# Substitutions in a minibinder against an Actinoplanes YceI-like protein

The surface covered by the binder consists of exposed loops, adjoining strands and a helical segment, and it mixes hydrophobic side chains with several arginines. It belongs to a lipid/polyisoprenoid-binding YceI-like domain-containing protein from Actinoplanes, and the sequence shown may be one domain of that protein.

Target sequence: MNTLTEISAGTYRIDAGRSVCRLVATHAFGLKPVTATMSLTGGTVTVAEDPERSIASAELDAASFTTDDPRRDSDIRGRRFLDAANHPEIGFRSTRCRRTPQGWQLSGVLAVRGGSCEVVLDLSPAERFDDGYRLVARCAVDRVAAGVRAGRGIIGRTVHIHLDLHAVPVAAPA

Starting minibinder, 74 residues: MSEIERILWNPDPDDPADPEALLRWLRDDPEGFREAFGEKVERFLAAADDPELVAFEAADARRFVEEERRRRAA

This is the structural model for those sequences.
């Protein structure tokens, strides 16, 4: 159960083009799970020799929020929700990495719409893939606590996030 | 027990009810569900800061309910 210790120590960048963020929240007054995606713009994972000293950051493009319904996309990108025109970047920065009986957790701060909240990422075992690693993480975010307060009672407060990331080593000159 | 089901729909106005619980209610008492849903939408329309959002989400809810009824009939 040492999935983080199976990653070579070093710094990795998130390959935004091969990475995806999926979000699920209930809409339609609690009746309908709605799946959305959001694009990463970058990020870094530094794996330490002591895995609990590892750190990570990631950035998402708020304006890239999309479902299959353009009307919903416009509403969520707009001022009442993400306010992507004024807050184009959603950011995560880790504060703690710890082992639990179920695996590894990465705690940190999620910044969205000028507010922030604490989040805990549950990490799946890393998989070697091409020239790096595939990293899978899950968390649940309280959007109201984070400052995205519109649509209470209509759109669910809990946003479930699934990250499927590809991390590639950062080339360091010798 | 229908009144308990209506309480469960929105036990916390900040966190809408579990979709599975609502779908079980729709299955078990479709008339009661439809009435409770209509009352909920009317309250949001009356109080809404953003009536276009309420209208869109209510229409989406009605489409979702109709699709679920169609699946059960098939």
């Amino acid at each position: 159960m040492n999935t983080l210790t199976e990653i070579s120590a070093g710094t990795y960048r998130i390959d935004a083009g091969r990475s995806v963020c999926r979000l699920v929240a209930t809409h339609a007054f609690g009746l309908k799970p709605v799946t959305a995606t959001m694009s990463l713009t970058g990020g870094t994972v530094t794996v330490a020799e002591d895995p609990e000293r590892s750190i990570a950051s990631a950035e998402l493009d708020a304006a890239s929020f999309t479902t299959d319904d353009p009307r919903r996309d416009s509403d969520i990108r707009g001022r009442r929700f993400l306010d992507a025109a004024n807050h184009p970047e959603i950011g995560f920065r880790s504060t703690r990495c710890r082992r639990t009986p179920q695996g590894w957790q990465l705690s940190g701060v999620l910044a969205v719409r000028g507010g922030s909240c604490e989040v805990v990422l549950d990490l799946s075992p890393a998989e070697r893939f091409d020239d790096g690693y595939r990293l899978v993480a899950r968390c649940a975010v309280d959007r109201v606590a984070a400052g995205v307060r519109a649509g209470r009672g209509i759109i669910g407060r809990t946003v479930h996030i699934h990250l499927d990331l590809h991390a590639v080593p950062v080339a360091a000159p010798a | 027990m229908s009144e308990i089901e209506r309480i469960l729909w929105n036990p916390d106005p900040d966190d809408p009810a579990d979709p599975e619980a609502l779908l079980r209610w729709l299955r078990d008492d479709p008339e009661g569900f439809r009435e409770a849903f209509g009352e909920k939408v009317e309250r949001f329309l009356a109080a809404a800061d953003d009536p276009e959002l309420v209208a869109f989400e209510a229409a989406d809810a009605r489409r979702f309910v109709e699709e679920e009824r169609r699946r059960r009939a098939a």

All structures and effects on binding are computed, not measured. Substitutions are made in the binder, and each variant is built on and compared with the best design so far, the incumbent.

## 1. F44L/V65Q

F44L/V65Q is disfavored by the calculation. In binder helix 3, F44 rests against target F29, G153 and I154, whereas the smaller leucine reaches only F29. Q65, in helix 4, meets target L31, which valine only grazed. Reduced coverage at position 44 may outweigh that gain, although the two effects are not separated. The starting design remains the incumbent.

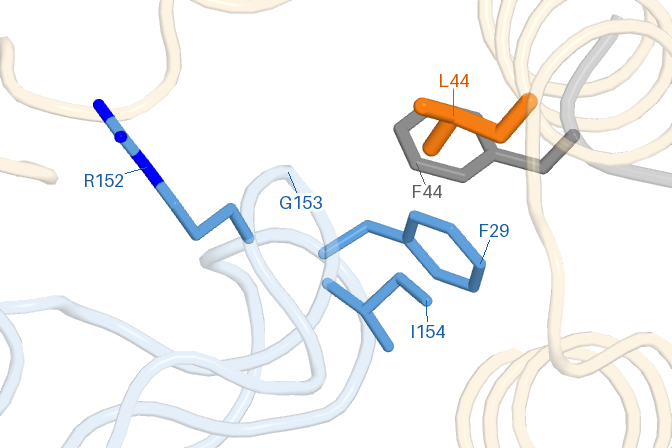
F44L beside target F29, R152, G153 and I154, with the old side chain gray, the new one orange and target residues blue. These views use one predicted model apiece and draw its polar contacts as dashes; the text goes by what most predictions agree on, which may be fewer bonds.

## 2. V65W

Predicted affinity is higher with V65W. Tryptophan lies against target L31, where valine made only marginal contact. The large indole probably buries more of this hydrophobic side chain. V65W is carried forward.

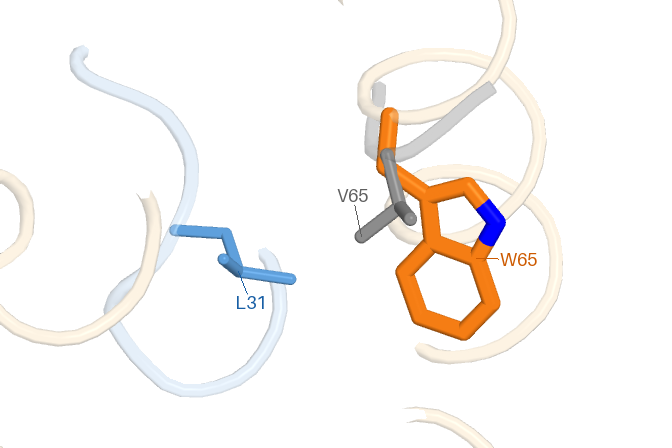
V65W beside target L31.

## 3. P19R/F44M

The calculation disfavors P19R/F44M. In binder helix 2, P19 contacts target G30; arginine instead hydrogen-bonds to the backbone of target L31 and lies against P33. M44 keeps target I154 but loses F29 and G153. In the binder loop preceding helix 2, P13 loses its backbone hydrogen bond to target G153, and D14 its salt bridge to target R152. These losses may exceed the gains, and the pair is dropped.

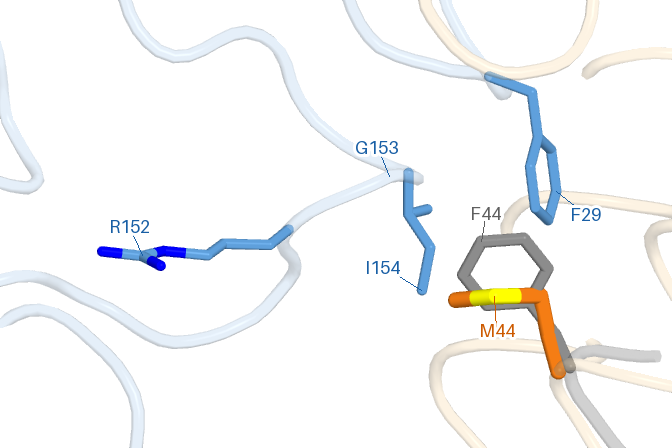
F44M beside target F29, R152, G153 and I154.

## 4. P19Q/F64E

With P19Q/F64E, predicted affinity is lower. Q19 only brushes the target, and binder P13 and D14 again lose their bonds to target G153 and R152. In helix 4, F64 covers target L31 and K32, while glutamate retains only K32 and forms no salt bridge with it. Uncovering L31 is a plausible cost. Neither substitution is kept.

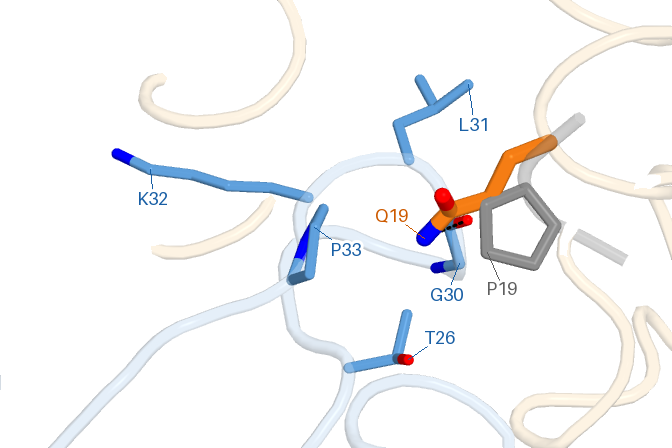
P19Q beside target T26, G30, L31, K32 and P33.

## 5. D14F/F56I

D14F/F56I is strongly disfavored by the calculation. Binder D14 forms salt bridges with target R152 and R157, but phenylalanine finds no stable partner. In helix 4, F56 lies across target D69, R71 and R72; isoleucine keeps the arginines and loses D69. A flat ring may suit those arginines better than a branched chain, but either substitution could contribute. The incumbent stands.

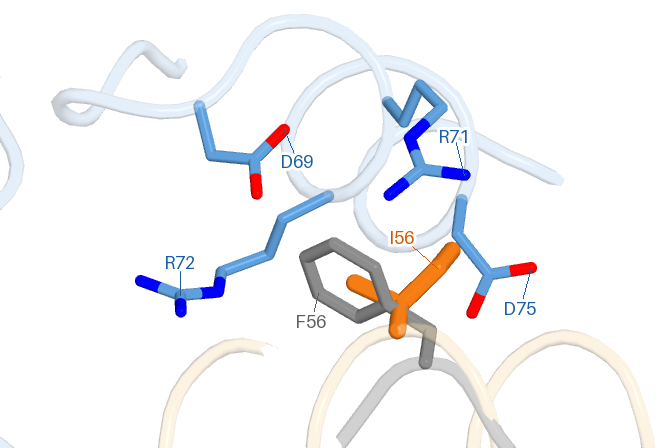
F56I beside target D69, R71, R72 and D75.

## 6. L23F/F64E

Predicted affinity is much lower for L23F/F64E, and the pair is discarded. Binder L23, in helix 2, contacts target L31, whereas F23 has no lasting contact in this variant. E64 again keeps target K32 and gives up L31. Losing two nonpolar contacts with the same leucine may explain the size of the drop.

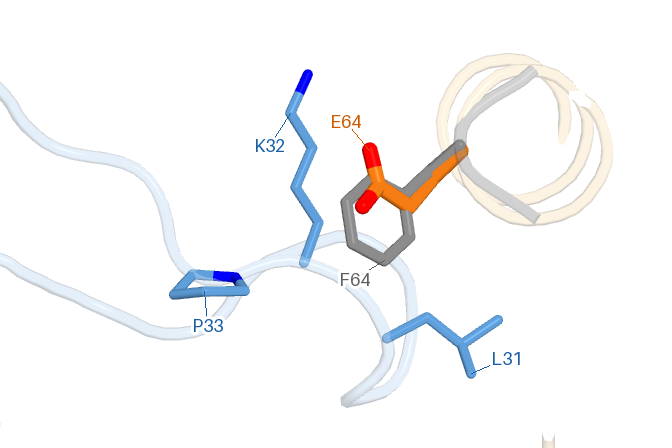
F64E beside target L31, K32 and P33.

## 7. D49G/F56A

D49G/F56A is heavily disfavored, and the calculation cannot place the binder reliably. Binder D49, in the loop before helix 4, had no stable target contact, while F56 covered target D69, R71 and R72. Removal of the ring is the likelier cause, although glycine could also loosen the loop. The incumbent is retained.

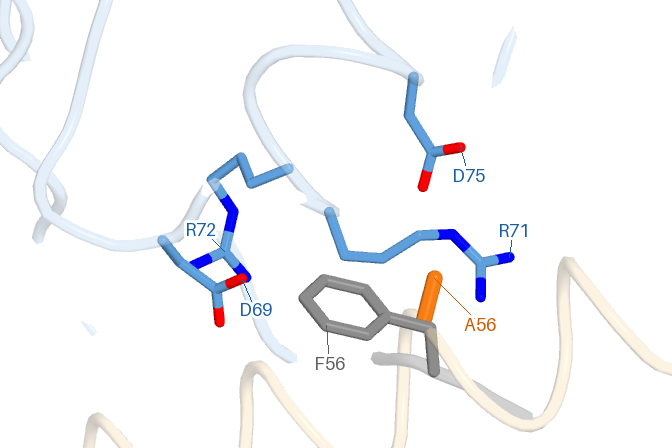
F56A beside target D69, R71, R72 and D75, with the variant laid onto the earlier design's pose.

## 8. D14Y

D14Y lowers predicted affinity and is not kept. The salt bridges to target R152 and R157 disappear, tyrosine makes no persistent contact, and binder P13 loses its backbone hydrogen bond to target G153. Like phenylalanine, this aromatic residue appears to remove the loop's charge pairing without supplying a replacement.

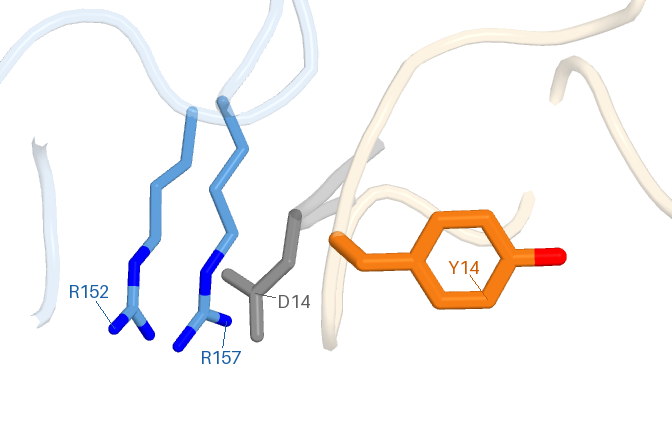
D14Y beside target R152 and R157.

## 9. D15N/W65V

D15N/W65V is disfavored by the calculation and is set aside. Neither aspartate nor asparagine at binder loop position 15 engages the target consistently. Valine at 65 largely gives up the contact with target L31. Since V65W alone was favored, its reversal is the probable cause.

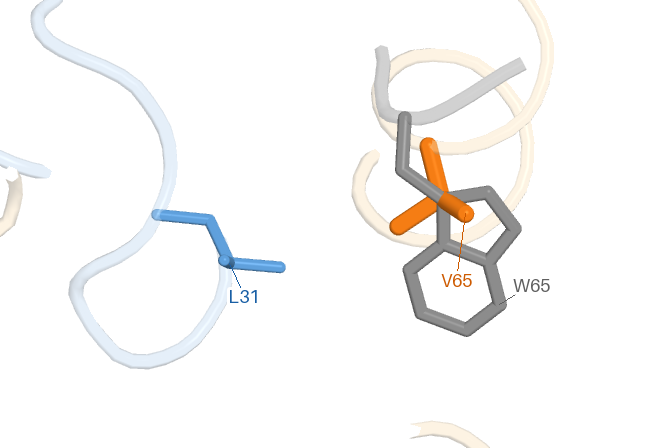
W65V beside target L31.

## 10. D14G/P19R

For D14G/P19R, predicted affinity is higher. G14 gives up the salt bridges and only skims target T26 and G30, but the binder loop shifts register. Binder P11 replaces P13 in the backbone hydrogen bond to target G153, and binder D12 now pairs with target R152 and lies against R157. R19 hydrogen-bonds to the backbone of target L31 and contacts L31 and P33.

Glycine may permit a rearrangement that the aromatic residues did not, letting another aspartate take over. P19R was disfavored alongside F44M, so its value may depend on context, and neither substitution can be credited alone. Both join the incumbent.

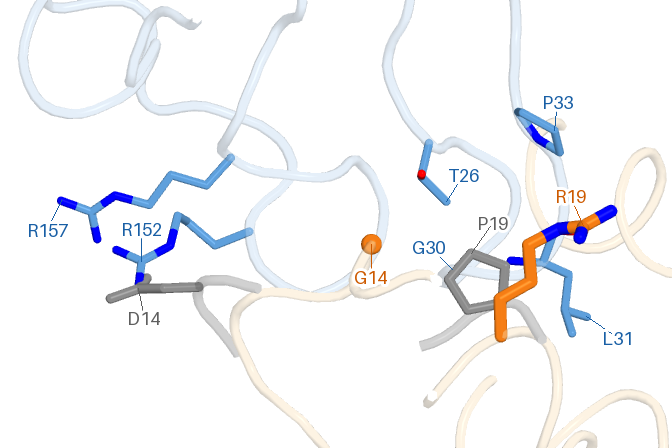
P19R and D14G beside target T26, G30, L31, P33, R152 and R157.

## 11. L22M/D60N

The calculation strongly disfavors L22M/D60N. Binder L22, in helix 2, contacts target L31, and methionine does not hold that contact. In helix 4, D60 forms salt bridges with target K32 and R72, which neutral asparagine cannot. Binder E57 and D12 also lose their bridges to target R72 and R152, respectively. Relieving the repulsion between D60 and target D69 apparently does not offset these losses. The incumbent is unchanged.

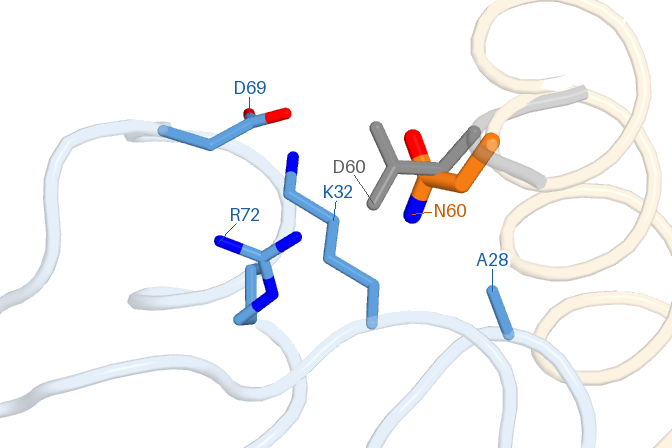
D60N beside target A28, K32, D69 and R72.

## 12. D12W/E57Q

D12W/E57Q leaves predicted affinity about the same. W12 trades the salt bridge with target R152 for packing against target V144, R152 and R157. In helix 4, Q57 loses the salt bridge to target R72 and the hydrogen bond to H27, but keeps its bond to the A28 backbone and its contacts with F29, I154 and I155. New packing may balance lost polar interactions. The variant is not adopted.

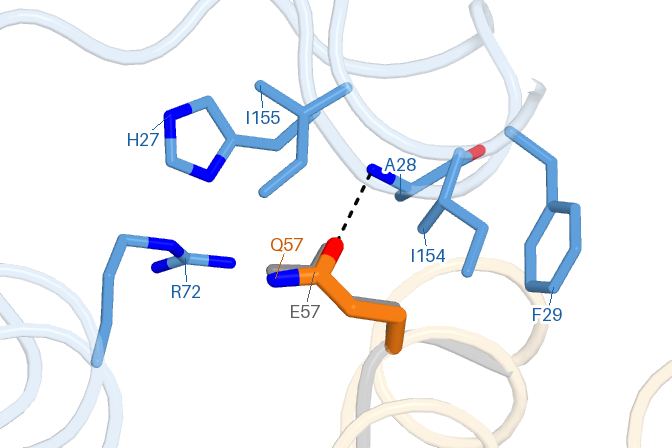
E57Q beside target H27, A28, F29, R72, I154 and I155.

## 13. F56R/A61W

Predicted affinity is far lower with F56R/A61W. R56 forms a salt bridge with target D75 and still touches R71, but loses D69 and R72. Binder A61, in helix 4, sits against target A28, whereas tryptophan contacts L31 instead. A positive charge among target arginines and excess bulk at a close-fitting position are both plausible penalties. Neither substitution is retained.

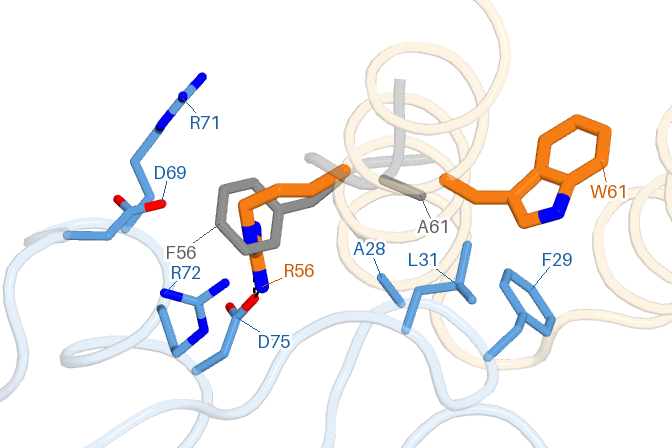
F56R and A61W beside target A28, F29, L31, D69, R71, R72 and D75.

## 14. L23F/F44M

L23F/F44M is favored by the calculation and becomes the incumbent. Binder L23 now only grazes target L31, and phenylalanine makes fuller contact. M44 loses target G153 but holds both F29 and I154. Binder P13 gains contacts with target I154 and I155, and binder A58 with target F29.

Each substitution appeared earlier in a disfavored pair, with a different partner and before the loop shifted. Flexible methionine may leave room for the rearranged loop, but the individual contributions are unresolved.

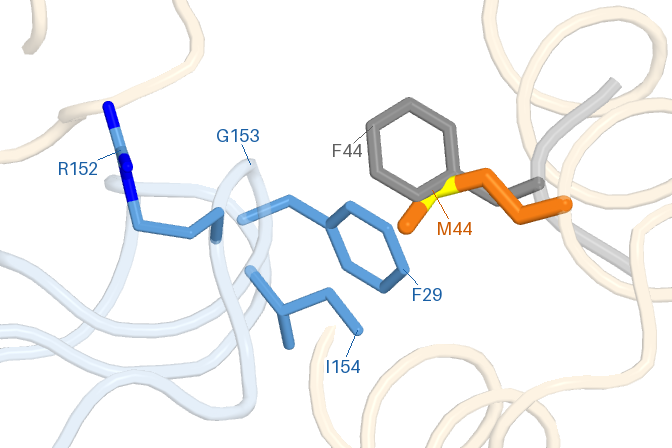
F44M beside target F29, R152, G153 and I154.

## 15. E57G

Predicted affinity is lower for E57G, so glutamate stays. Binder E57 hydrogen-bonds to target H27 and the A28 backbone, pairs with R72 and lies against F29 and I154. Glycine retains only glancing contacts and may also destabilize helix 4. Given the neutral result of the variant containing Q57, side-chain length and hydrogen bonding may matter more here than charge.

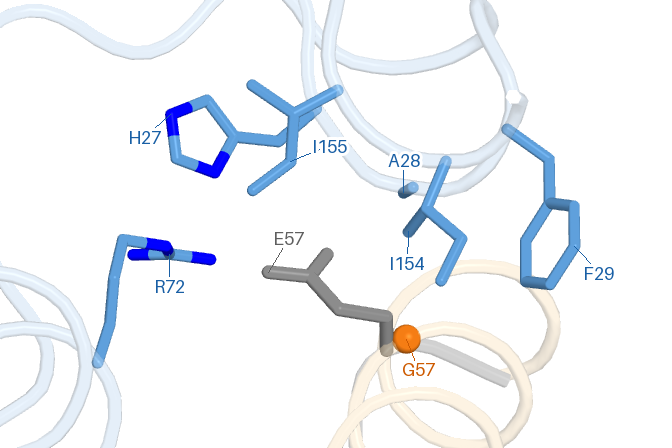
E57G beside target H27, A28, F29, R72, I154 and I155.

## 16. D12S

D12S is strongly disfavored by the calculation and is not carried forward. In the incumbent, binder D12 forms salt bridges with target R152 and R157, while serine has no stable target contact. Tryptophan, tolerated alongside E57Q, at least packed against these arginines. Serine probably fails because it offers neither charge nor a broad surface.

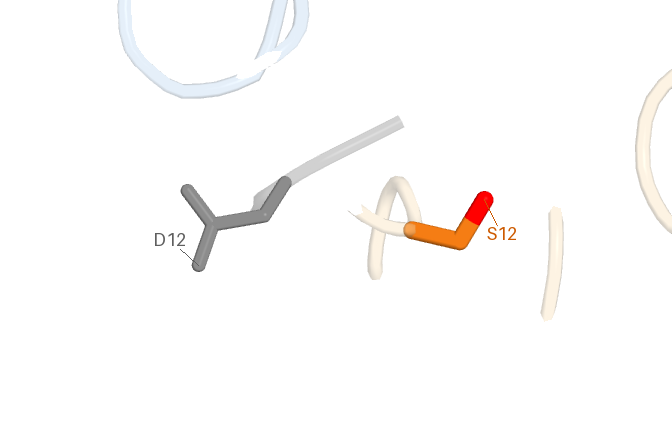
D12S with the old binder laid onto the new pose, where no target residue is close enough to be drawn.

## Final design and interface preferences

The best design is variant 14, carrying D14G/P19R/L23F/F44M/V65W. Its predicted affinity is much higher than that of the starting design, and its interface is modelled with confidence.

Final sequence: MSEIERILWNPDPGDPADREALFRWLRDDPEGFREAFGEKVERMLAAADDPELVAFEAADARRFWEEERRRRAA

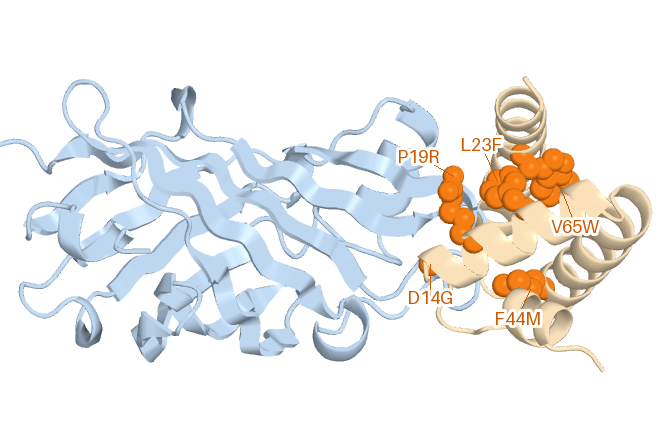
The final complex, with the target pale blue, the binder pale orange and side chains that differ from the start shown as orange spheres.

The predictions favor nonpolar coverage of target L31 by binder L22, F23, F64 and W65, with the clearest evidence for tryptophan at 65. Binder R19 adds a hydrogen bond to the backbone there. Target F29 and I154 appear to need a side chain at binder position 44 that reaches both, with binder P13 alongside.

The target's basic residues favor acidic partners: binder D12 for R152 and R157, in a loop containing G14, and binder D60 for K32 and R72. Binder position 57 suits a long polar side chain that bonds to the target A28 backbone. The predictions also favor phenylalanine at 56, against target R71 and R72, and a small residue at 61, against target A28.

Single substitutions argue against serine at binder position 12, tyrosine at 14 and glycine at 57. Evidence from pairs also suggests avoiding replacement of F56, neutralization of D60, bulk at 61 and glutamate at 64.